# Fitting a Minibinder to a PilZ Domain-Containing Protein

A phenylalanine sits on a strand of our target, with leucines nearby and loops around it offering backbone groups and polar side chains. The target is a PilZ domain-containing protein from Paenibacillus, and facing this patch is a minibinder of 94 residues.

Here is the target: MNLRKEPFRYLFTEPHPCLLELTEFNGTPVSSKPAEAVLINLSKGGCKIVSGLNLHADTNQVVVKLHLPLTETPILCPATIQWQRAQDSTRFEYGLQFQLPPSEKERILVDLRTLAAERKIVVE

And here is the starting binder: NEVEEDIDFRESNGALIITIEFNKIAEIFKNEDKLKEFVSIILDQYLEEELDKRGIDLEKYADSPIVILQYGDNYIALFKLKPNGDLTIESFNN

This is the structural model for those sequences.
């Protein structure tokens, strides 16, 4: 049987804050301060977030560092923005693809099991 | 190394002038539309905080702020900052 290899995505039952940090703009490394965002869904390979910061990722190649606070110690996730969608003039959805080695993806899976046991996430 | 920025303020002819000082020249400075989008991110993150820190009230100025981009003695670009937060390019040094 040839099963699809897409990871399961999990939806947060309550708003789950995170931090988003611009690290590269069109191939140029840049410094920025963390911006507030909210996790909407998550898998070992990526997530959807909402932020008030417009990164202009529909017309630019944007790399970020996502501070992913699944447990007390945040996982620092380098990620590329795959798509951007404006909810309104002040809120922007982003689809992120993580650039993580397998060991860090496994750490995400472990943390997802903990969140599921705490009833903080559900299968989407 | 990363591109970094420092923001400063001065007044000239009744207008507020915002200067963004960069630590280096980078590829993003070669395209005016892409530079504008990058500067929009910087201003969205930092401007309100910097104005509050300095006690600056934008409503005191009749003209829209001028935003000057520079690296040391090198002029990069000049924008106007609209009340809605949008930037318009006034000059670009290519």
């Amino acid at each position: 049987m040839n099963l699809r290899k897409e990871p399961f995505r999990y939806l947060f039952t309550e708003p789950h804050p995170c931090l988003l940090e611009l690290t590269e703009f069109n191939g140029t490394p840049v410094s920025s301060k963390p911006a507030e965002a909210v996790l909407i869904n998550l898998s070992k390979g990526g997530c959807k977030i909402v932020s008030g910061l417009n990164l202009h990722a529909d017309t630019n190649q944007v790399v970020v560092k996502l501070h992913l606070p699944l447990t007390e110690t945040p996982i620092l996730c380098p990620a590329t923005i795959q798509w951007q969608r404006a909810q309104d003039s002040t809120r922007f959805e982003y689809g992120l693809q993580f650039q993580l080695p397998p060991s860090e993806k496994e750490r995400i899976l472990v943390d997802l099991r903990t969140l599921a046991a705490e009833r903080k996430i559900v299968v989407e | 190394n990363e591109v970094e920025e420092d923001i400063d303020f001065r007044e000239s002819n009744g207008a507020l002038i915002i200067t963004i000082e960069f630590n280096k020249i980078a590829e993003i400075f070669k395209n005016e539309d892409k530079l504008k989008e990058f500067v929009s991110i910087i201003l969205d993150q930092y401007l309100e905080e910097e104005l509050d820190k300095r006690g600056i009230d934008l409503e005191k100025y009749a003209d829209s702020p001028i935003v000057i981009l520079q690296y040391g003695d090198n002029y990069i670009a000049l924008f106007k900052l609209k009340p809605n937060g949008d930037l318009t390019i006034e000059s670009f040094n290519n």

The binder lays its first helix across target Leu22, Phe25, Leu53 and Leu55, while its N-terminal loop runs beside the target loop from Pro29 to Ser31. Each round mutates the best design so far, which we call the parent. Every structure and outcome here comes from calculation, and none from experiment.

## Round 1: Glu2→Lys/Val3→Ala/Ile28→Val

We begin in the binder's loops. Glu2 rests against target Pro29, Val30 and Ser31, Val3 pairs its backbone with those of Pro29 and Ser31, and Ile28 touches target Phe25.

Predicted binding is sharply reduced, and we keep the parent. The variant cannot be placed reliably on the target. Trimming hydrophobic side chains and reversing a charge may both matter, but we cannot separate them.

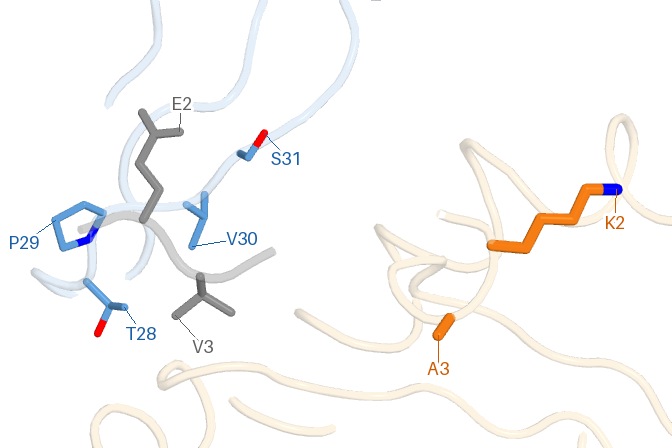
Glu2→Lys/Val3→Ala laid onto the parent's pose near target Thr28 to Ser31, with old side chains gray, new ones orange and target residues blue. The close-ups each come from a single predicted structure, whose polar contacts are dashed; a bond that most other predictions lack is treated as absent in the text.

## Round 2: Ile28→Phe

Now binder Ile28, the loop residue touching target Phe25, changes alone to an aromatic ring.

The calculation strongly favors this, and the variant becomes the parent. Phe28 keeps the contact with Phe25 and reaches target Thr28, which binder Ala26 now touches too. The larger side chain probably covers surface that isoleucine leaves open.

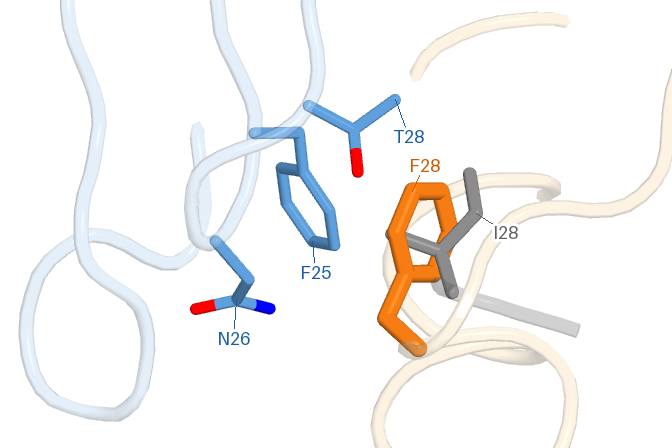
Ile28→Phe beside target Phe25, Asn26 and Thr28.

## Round 3: Glu2→Thr/Gln45→Leu/Ile68→Val

In this parent, Glu2 lies against target Pro29 and Val30. Gln45, on the helix, contacts target Lys33 and Leu53, hydrogen bonding to Lys33 through both backbone and side chain. Ile68, on a strand, has no lasting contact with the target.

Predicted binding is improved, and all three mutations carry forward. Thr2 adds contact with target Ser31. Leu45 gives up the side-chain hydrogen bond but keeps the rest. Leucine may suit the greasy Leu53 better than an amide does, though no single mutation can take the credit.

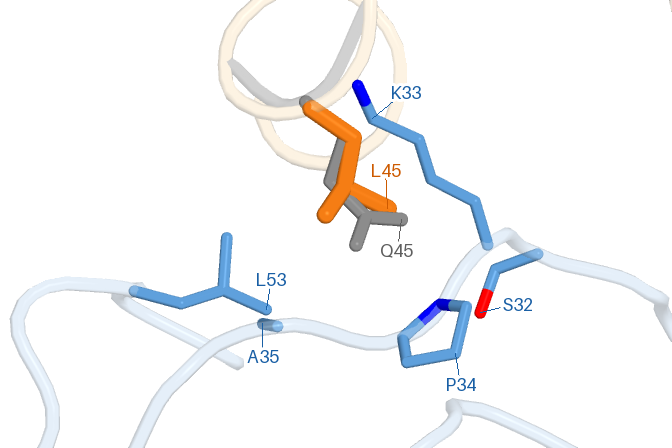
Gln45→Leu with target Ser32, Lys33, Ala35 and Leu53.

## Round 4: Val3→Ile/Glu4→Lys/Glu27→Arg

Binder Val3 makes the backbone pairing with target Pro29 and Ser31. Glu4 only grazes target Ser31, and Glu27 does the same at target Thr28.

This variant ranks far worse and is dropped. Ile3 keeps the pairing and adds contact with target Thr28 and Val30, while neither basic residue engages the target steadily. Binder Phe29 now touches target Phe25, but Phe28 and Ala26 lose their contacts. That rearrangement plausibly undoes the gain from round 2.

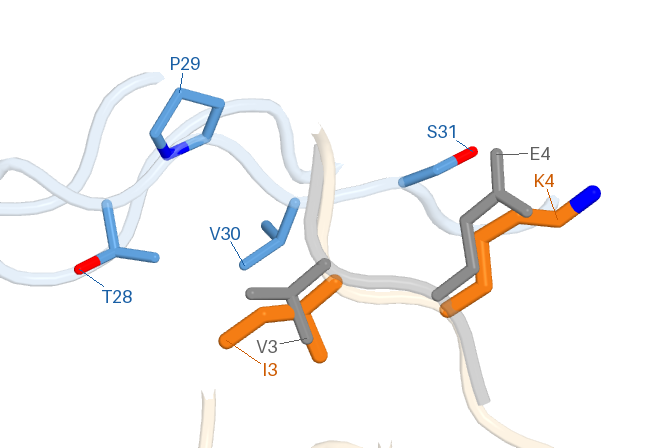
Val3→Ile/Glu4→Lys along target Thr28, Pro29, Val30 and Ser31.

## Round 5: Asn1→Ser

At the tip of the binder chain, Asn1 brushes target Pro29.

Predicted binding is essentially unchanged, so asparagine stays. Serine makes the same glancing contact, suggesting that this position contributes little.

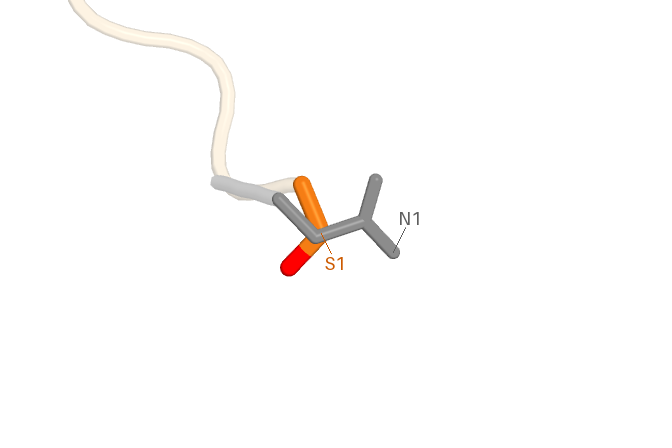
Asn1→Ser, with no target residue near enough to draw.

## Round 6: Glu4→Gln

Here binder Glu4, on the fringe of target Ser31, loses its charge and keeps its shape.

The calculation has no real preference, and the parent stands. Gln4 skims Ser31 just as lightly, so the negative charge appears dispensable.

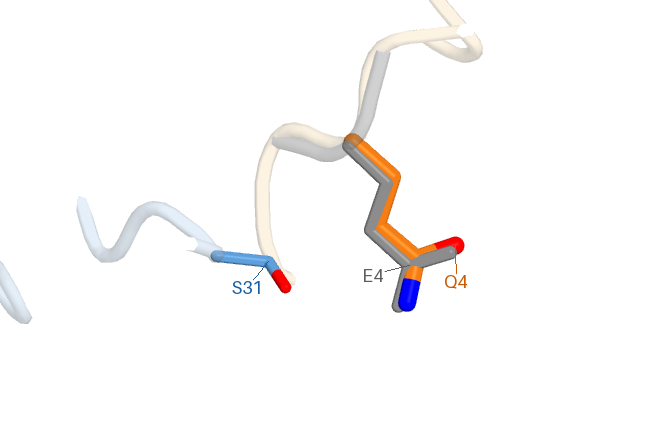
Glu4→Gln next to target Ser31.

## Round 7: Ile41→Gln

Back on the helix, binder Ile41 sits among target Leu22, Phe25, Leu55 and His56.

Glutamine is predicted to diminish binding greatly, and we keep isoleucine. No dependable pose emerges. The likely problem is burying an amide, which must shed water, among mostly nonpolar neighbors.

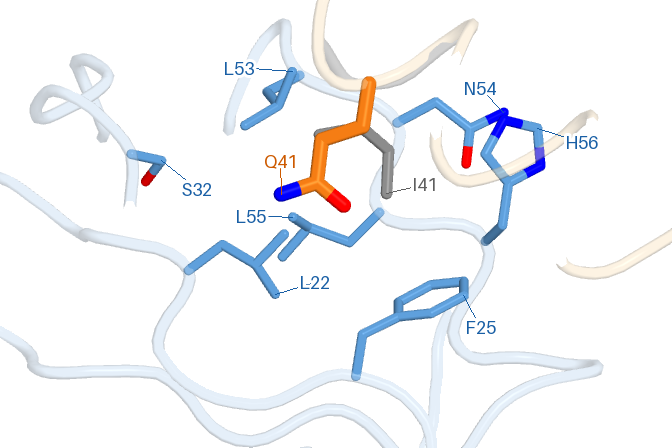
Ile41→Gln laid onto the parent's pose, among target Leu22, Phe25, Leu53, Leu55 and His56.

## Round 8: Glu37→Asp/Asp44→Gln

One helix side chain shortens and another lengthens. Glu37 leans on target His56 and hydrogen bonds to Thr59 and Asn60, while Asp44 hardly reaches target Leu53.

The pair ranks better and gives us a new parent. Asp37 preserves the glutamate's contacts. Gln44 lies against target Leu53 and Asn54 and hydrogen bonds to the Asn54 backbone. Binder Ser40 also gains packing and a hydrogen bond with His56, although Leu45 stops packing against target Lys33. Glutamine's reach and its hydrogen-bond donor offer a tempting explanation, but neither mutation is tested alone.

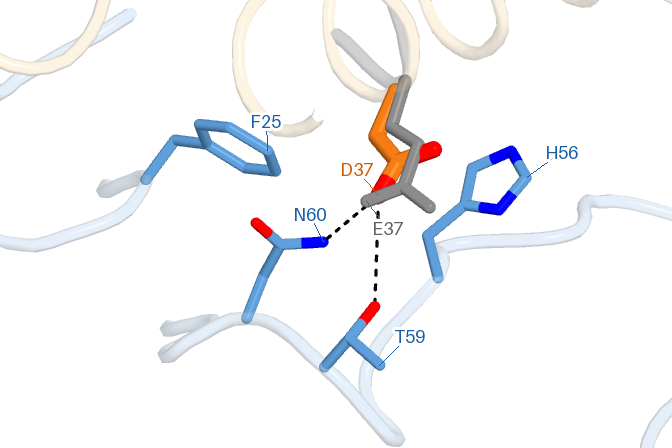
Glu37→Asp with target Phe25, His56, Thr59 and Asn60.

## Round 9: Phe38→Glu

In the parent, the ring of Phe38 nestles against target Leu22, Phe25 and Val30.

Glutamate is strongly disfavored by the calculation, which finds no trustworthy placement for the binder, and the parent remains. Presumably we pay both for removing the ring and for putting a charge against a hydrophobic surface.

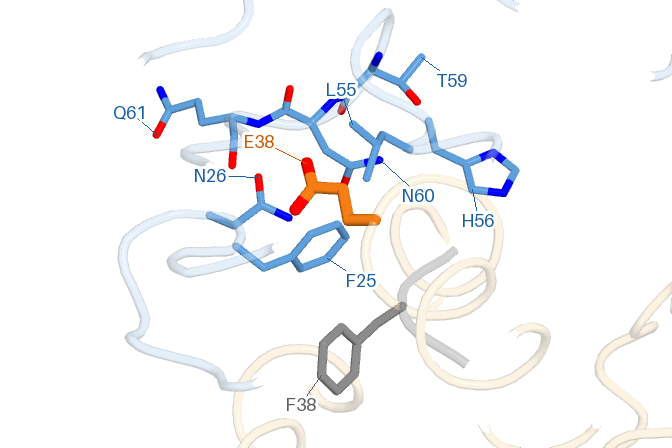
Phe38→Glu laid onto the parent's pose, near target Phe25, Leu55, His56 and Asn60.

## Round 10: Glu4→Leu/Ala26→Leu/Leu45→Phe

Binder Glu4 grazes target Ser31, and Ala26 touches target Thr28. Leu45 contacts target Leu53 and hydrogen bonds through its backbone to Lys33.

Predicted binding is reduced, so none of these is kept. Leu4 makes no stable contact, and Leu26 still touches Thr28. Phe45 spreads over target Leu20, Leu22, Ser32, Lys33, Ala35 and Leu53, but its backbone hydrogen bond is gone. Binder Phe28 gains target Val30, and Thr2 trades its packing on Pro29 and Val30 for a backbone bond to Ser31, while Val3 loses its pairing with Pro29. The added hydrophobic contact seemingly fails to repay the disturbed backbone interactions.

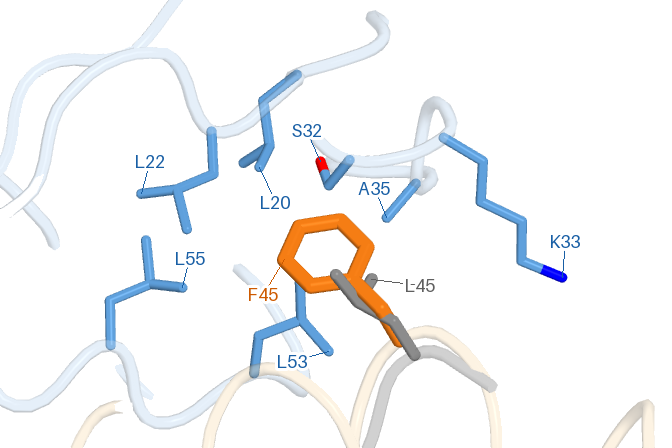
Leu45→Phe among target Leu20, Leu22, Lys33, Ala35 and Leu53.

## Round 11: Phe28→Trp/Phe38→Met

Both of these binder rings touch target Phe25. Phe28 also meets target Thr28, and Phe38 meets Leu22 and Val30.

The variant ranks about level with the parent, which we retain. Trp28 contacts Phe25, Asn26 and Thr28, with hydrogen bonds to Thr28 and the Phe25 backbone. Met38 holds Leu22 and Phe25 but loses Val30. Binder Val3 picks up Thr28 and loses its pairing with target Ser31. Gains and losses may cancel, or each mutation may simply be tolerated.

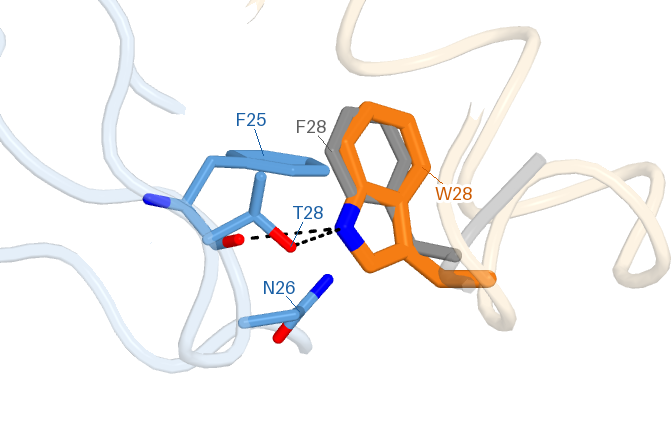
Phe28→Trp beside target Phe25, Asn26 and Thr28.

## Round 12: Asn1→Ser

This mutation returns on the current parent, where Asn1 still only brushes target Pro29.

Again predicted binding holds about steady, and the parent is kept. Ser1 remains at the margin, probably too peripheral to matter.

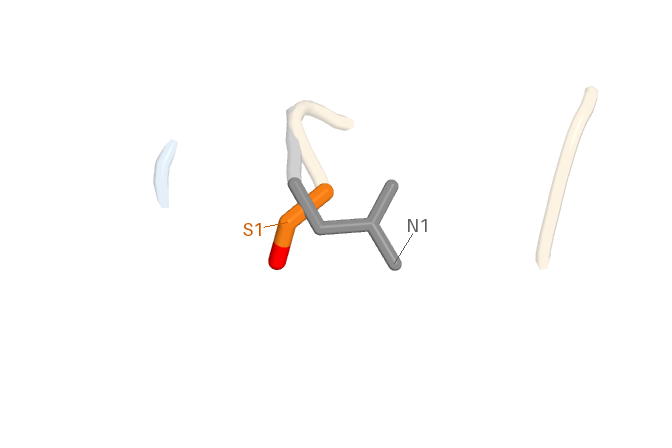
Asn1→Ser, with no target residue within drawing distance.

## Round 13: Tyr46→Trp/Glu49→Trp

These helix residues share a partner, target Lys33. Tyr46 lies against it and hydrogen bonds to its backbone, and Glu49 forms a salt bridge with it.

The double mutation is predicted to diminish binding severely and is discarded. Both tryptophans touch Lys33, but the hydrogen bond and salt bridge vanish. Binder Leu45 also loses its backbone bond to Lys33, and Ile41 loses target Leu22. Bulk appears to be a poor substitute for polar partners around this lysine.

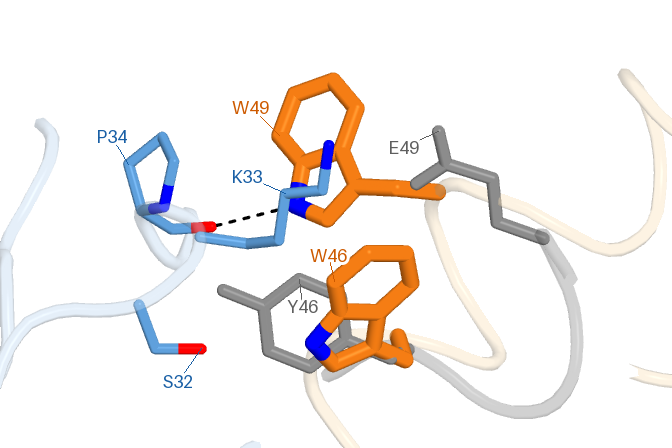
Tyr46→Trp/Glu49→Trp with target Ser32, Lys33 and Pro34.

## Round 14: Ile66→Leu/Asn74→Gln

Ile66 and Asn74 lie on the binder's third and fourth strands, and neither touches the target consistently.

We see no appreciable change in rank and stay with the parent. The replacements make no steady contact either, which likely explains the result.

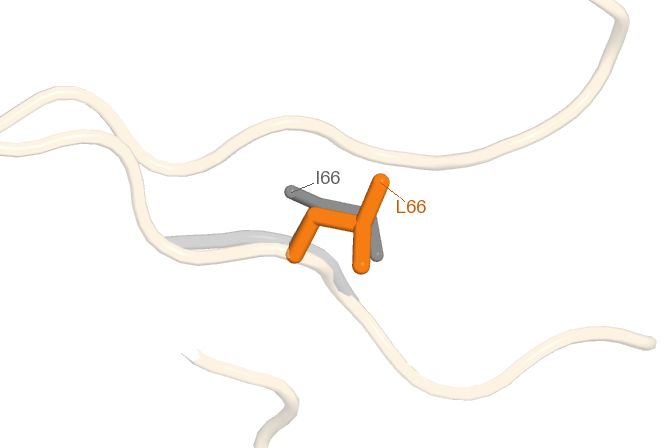
Ile66→Leu, with no target residue close enough to show.

## Round 15: Ile41→Arg/Leu45→Ile

Recall that binder Ile41 contacts target Leu22, Phe25, Leu55 and His56. A turn along the helix, Leu45 touches Leu53 and bonds through its backbone to Lys33.

The calculation heavily disfavors the pair, and the parent stands. The modelled binder moves to a different site. Arg41 meets target Ala116, Ala117 and Arg119, hydrogen bonding to the Ala117 backbone but sitting near the like charge of Arg119. Ile45 meets target Tyr10, Leu112, Arg113 and Ala116. Together with round 7, this suggests that the original patch rejects polar side chains at position 41, although Ile45 may contribute.

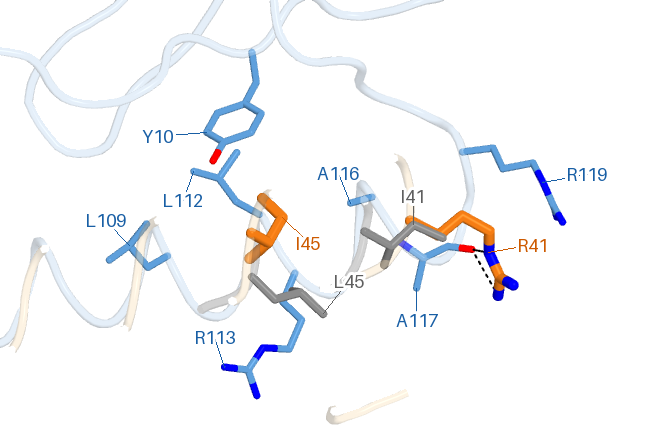
Ile41→Arg/Leu45→Ile with the parent laid onto the variant's pose, near target Tyr10, Leu112, Ala116 and Arg119.

## Round 16: Phe38→Gln

Binder Phe38, against target Leu22, Phe25 and Val30, now becomes a neutral amide.

Predicted binding is greatly reduced, so phenylalanine stays. Once more the binder has no convincing pose. Charge alone therefore seems not to explain round 9. Since methionine is tolerated, at least alongside Trp28, the requirement is probably hydrophobic bulk.

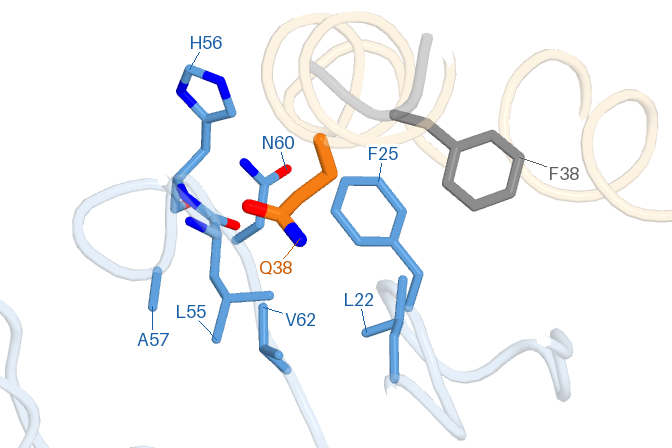
Phe38→Gln laid onto the parent's pose, near target Leu22, Phe25, Leu55 and His56.

## Round 17: Ser40→Val/Leu45→Met/Tyr46→Phe

Binder Ser40 touches and hydrogen bonds to target His56. Leu45 contacts target Leu53 and makes its backbone bond to Lys33, while Tyr46 rests on that lysine and bonds to its backbone.

This variant ranks worse and is set aside. Val40 scarcely reaches His56. Met45 keeps the leucine's contacts and adds target Ser32, and Phe46 touches Ser32 and Lys33 without a hydrogen bond. Losing the hydroxyl groups is a plausible cause, though their separate contributions are unknown.

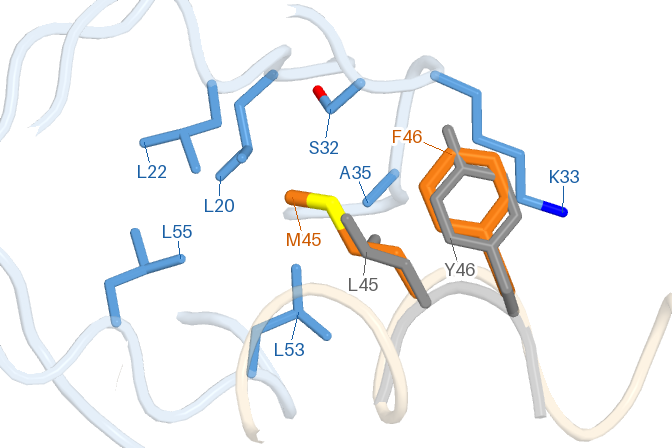
Leu45→Met/Tyr46→Phe among target Leu22, Ser32, Lys33 and Leu53.

## The resulting design

The best design overall comes from round 8. It carries Glu2→Thr/Ile28→Phe/Glu37→Asp/Asp44→Gln/Gln45→Leu/Ile68→Val, ranks far better than the start, and has a confidently predicted interface.

Its sequence is: NTVEEDIDFRESNGALIITIEFNKIAEFFKNEDKLKDFVSIILQLYLEEELDKRGIDLEKYADSPIVVLQYGDNYIALFKLKPNGDLTIESFNN

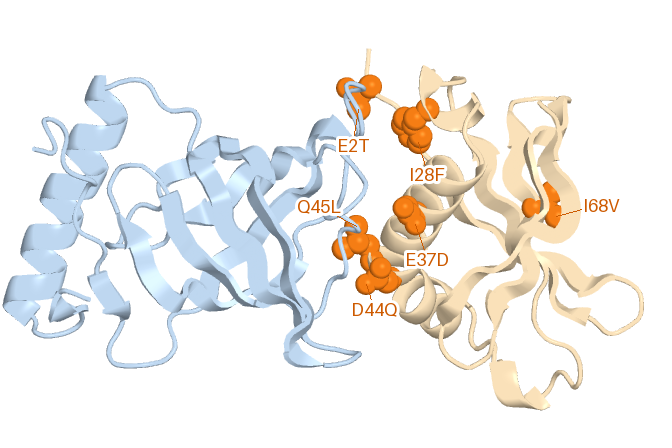
The final complex, with the target pale blue, the binder pale orange and side chains that differ from the start as orange spheres.

## What this target wants

The predictions favor a hydrophobic center around target Phe25. Binder Phe38 and Ile41 supply it from the helix, and an aromatic ring at position 28 extends it toward target Thr28. That phenylalanine is the only predicted gain we can assign to a single mutation.

Around the center, the favored designs keep specific polar partners: Asp37 for target Thr59 and Asn60, Ser40 for His56, Gln44 for the Asn54 backbone, and Tyr46 and Glu49 for Lys33. They also place Leu45 against target Leu53 and pair the Val3 backbone with Pro29 and Ser31. These preferences are less certain because they come from combined mutations. Mild changes at binder positions 1, 4, 66 and 74 make little difference.

Above all, the predictions argue against polar or charged side chains at positions 38 and 41. They also disfavor variants that pull Phe28 off the target, or that gain hydrophobic contact while giving up the hydrogen bonds and salt bridge around target Lys33 that the final design retains.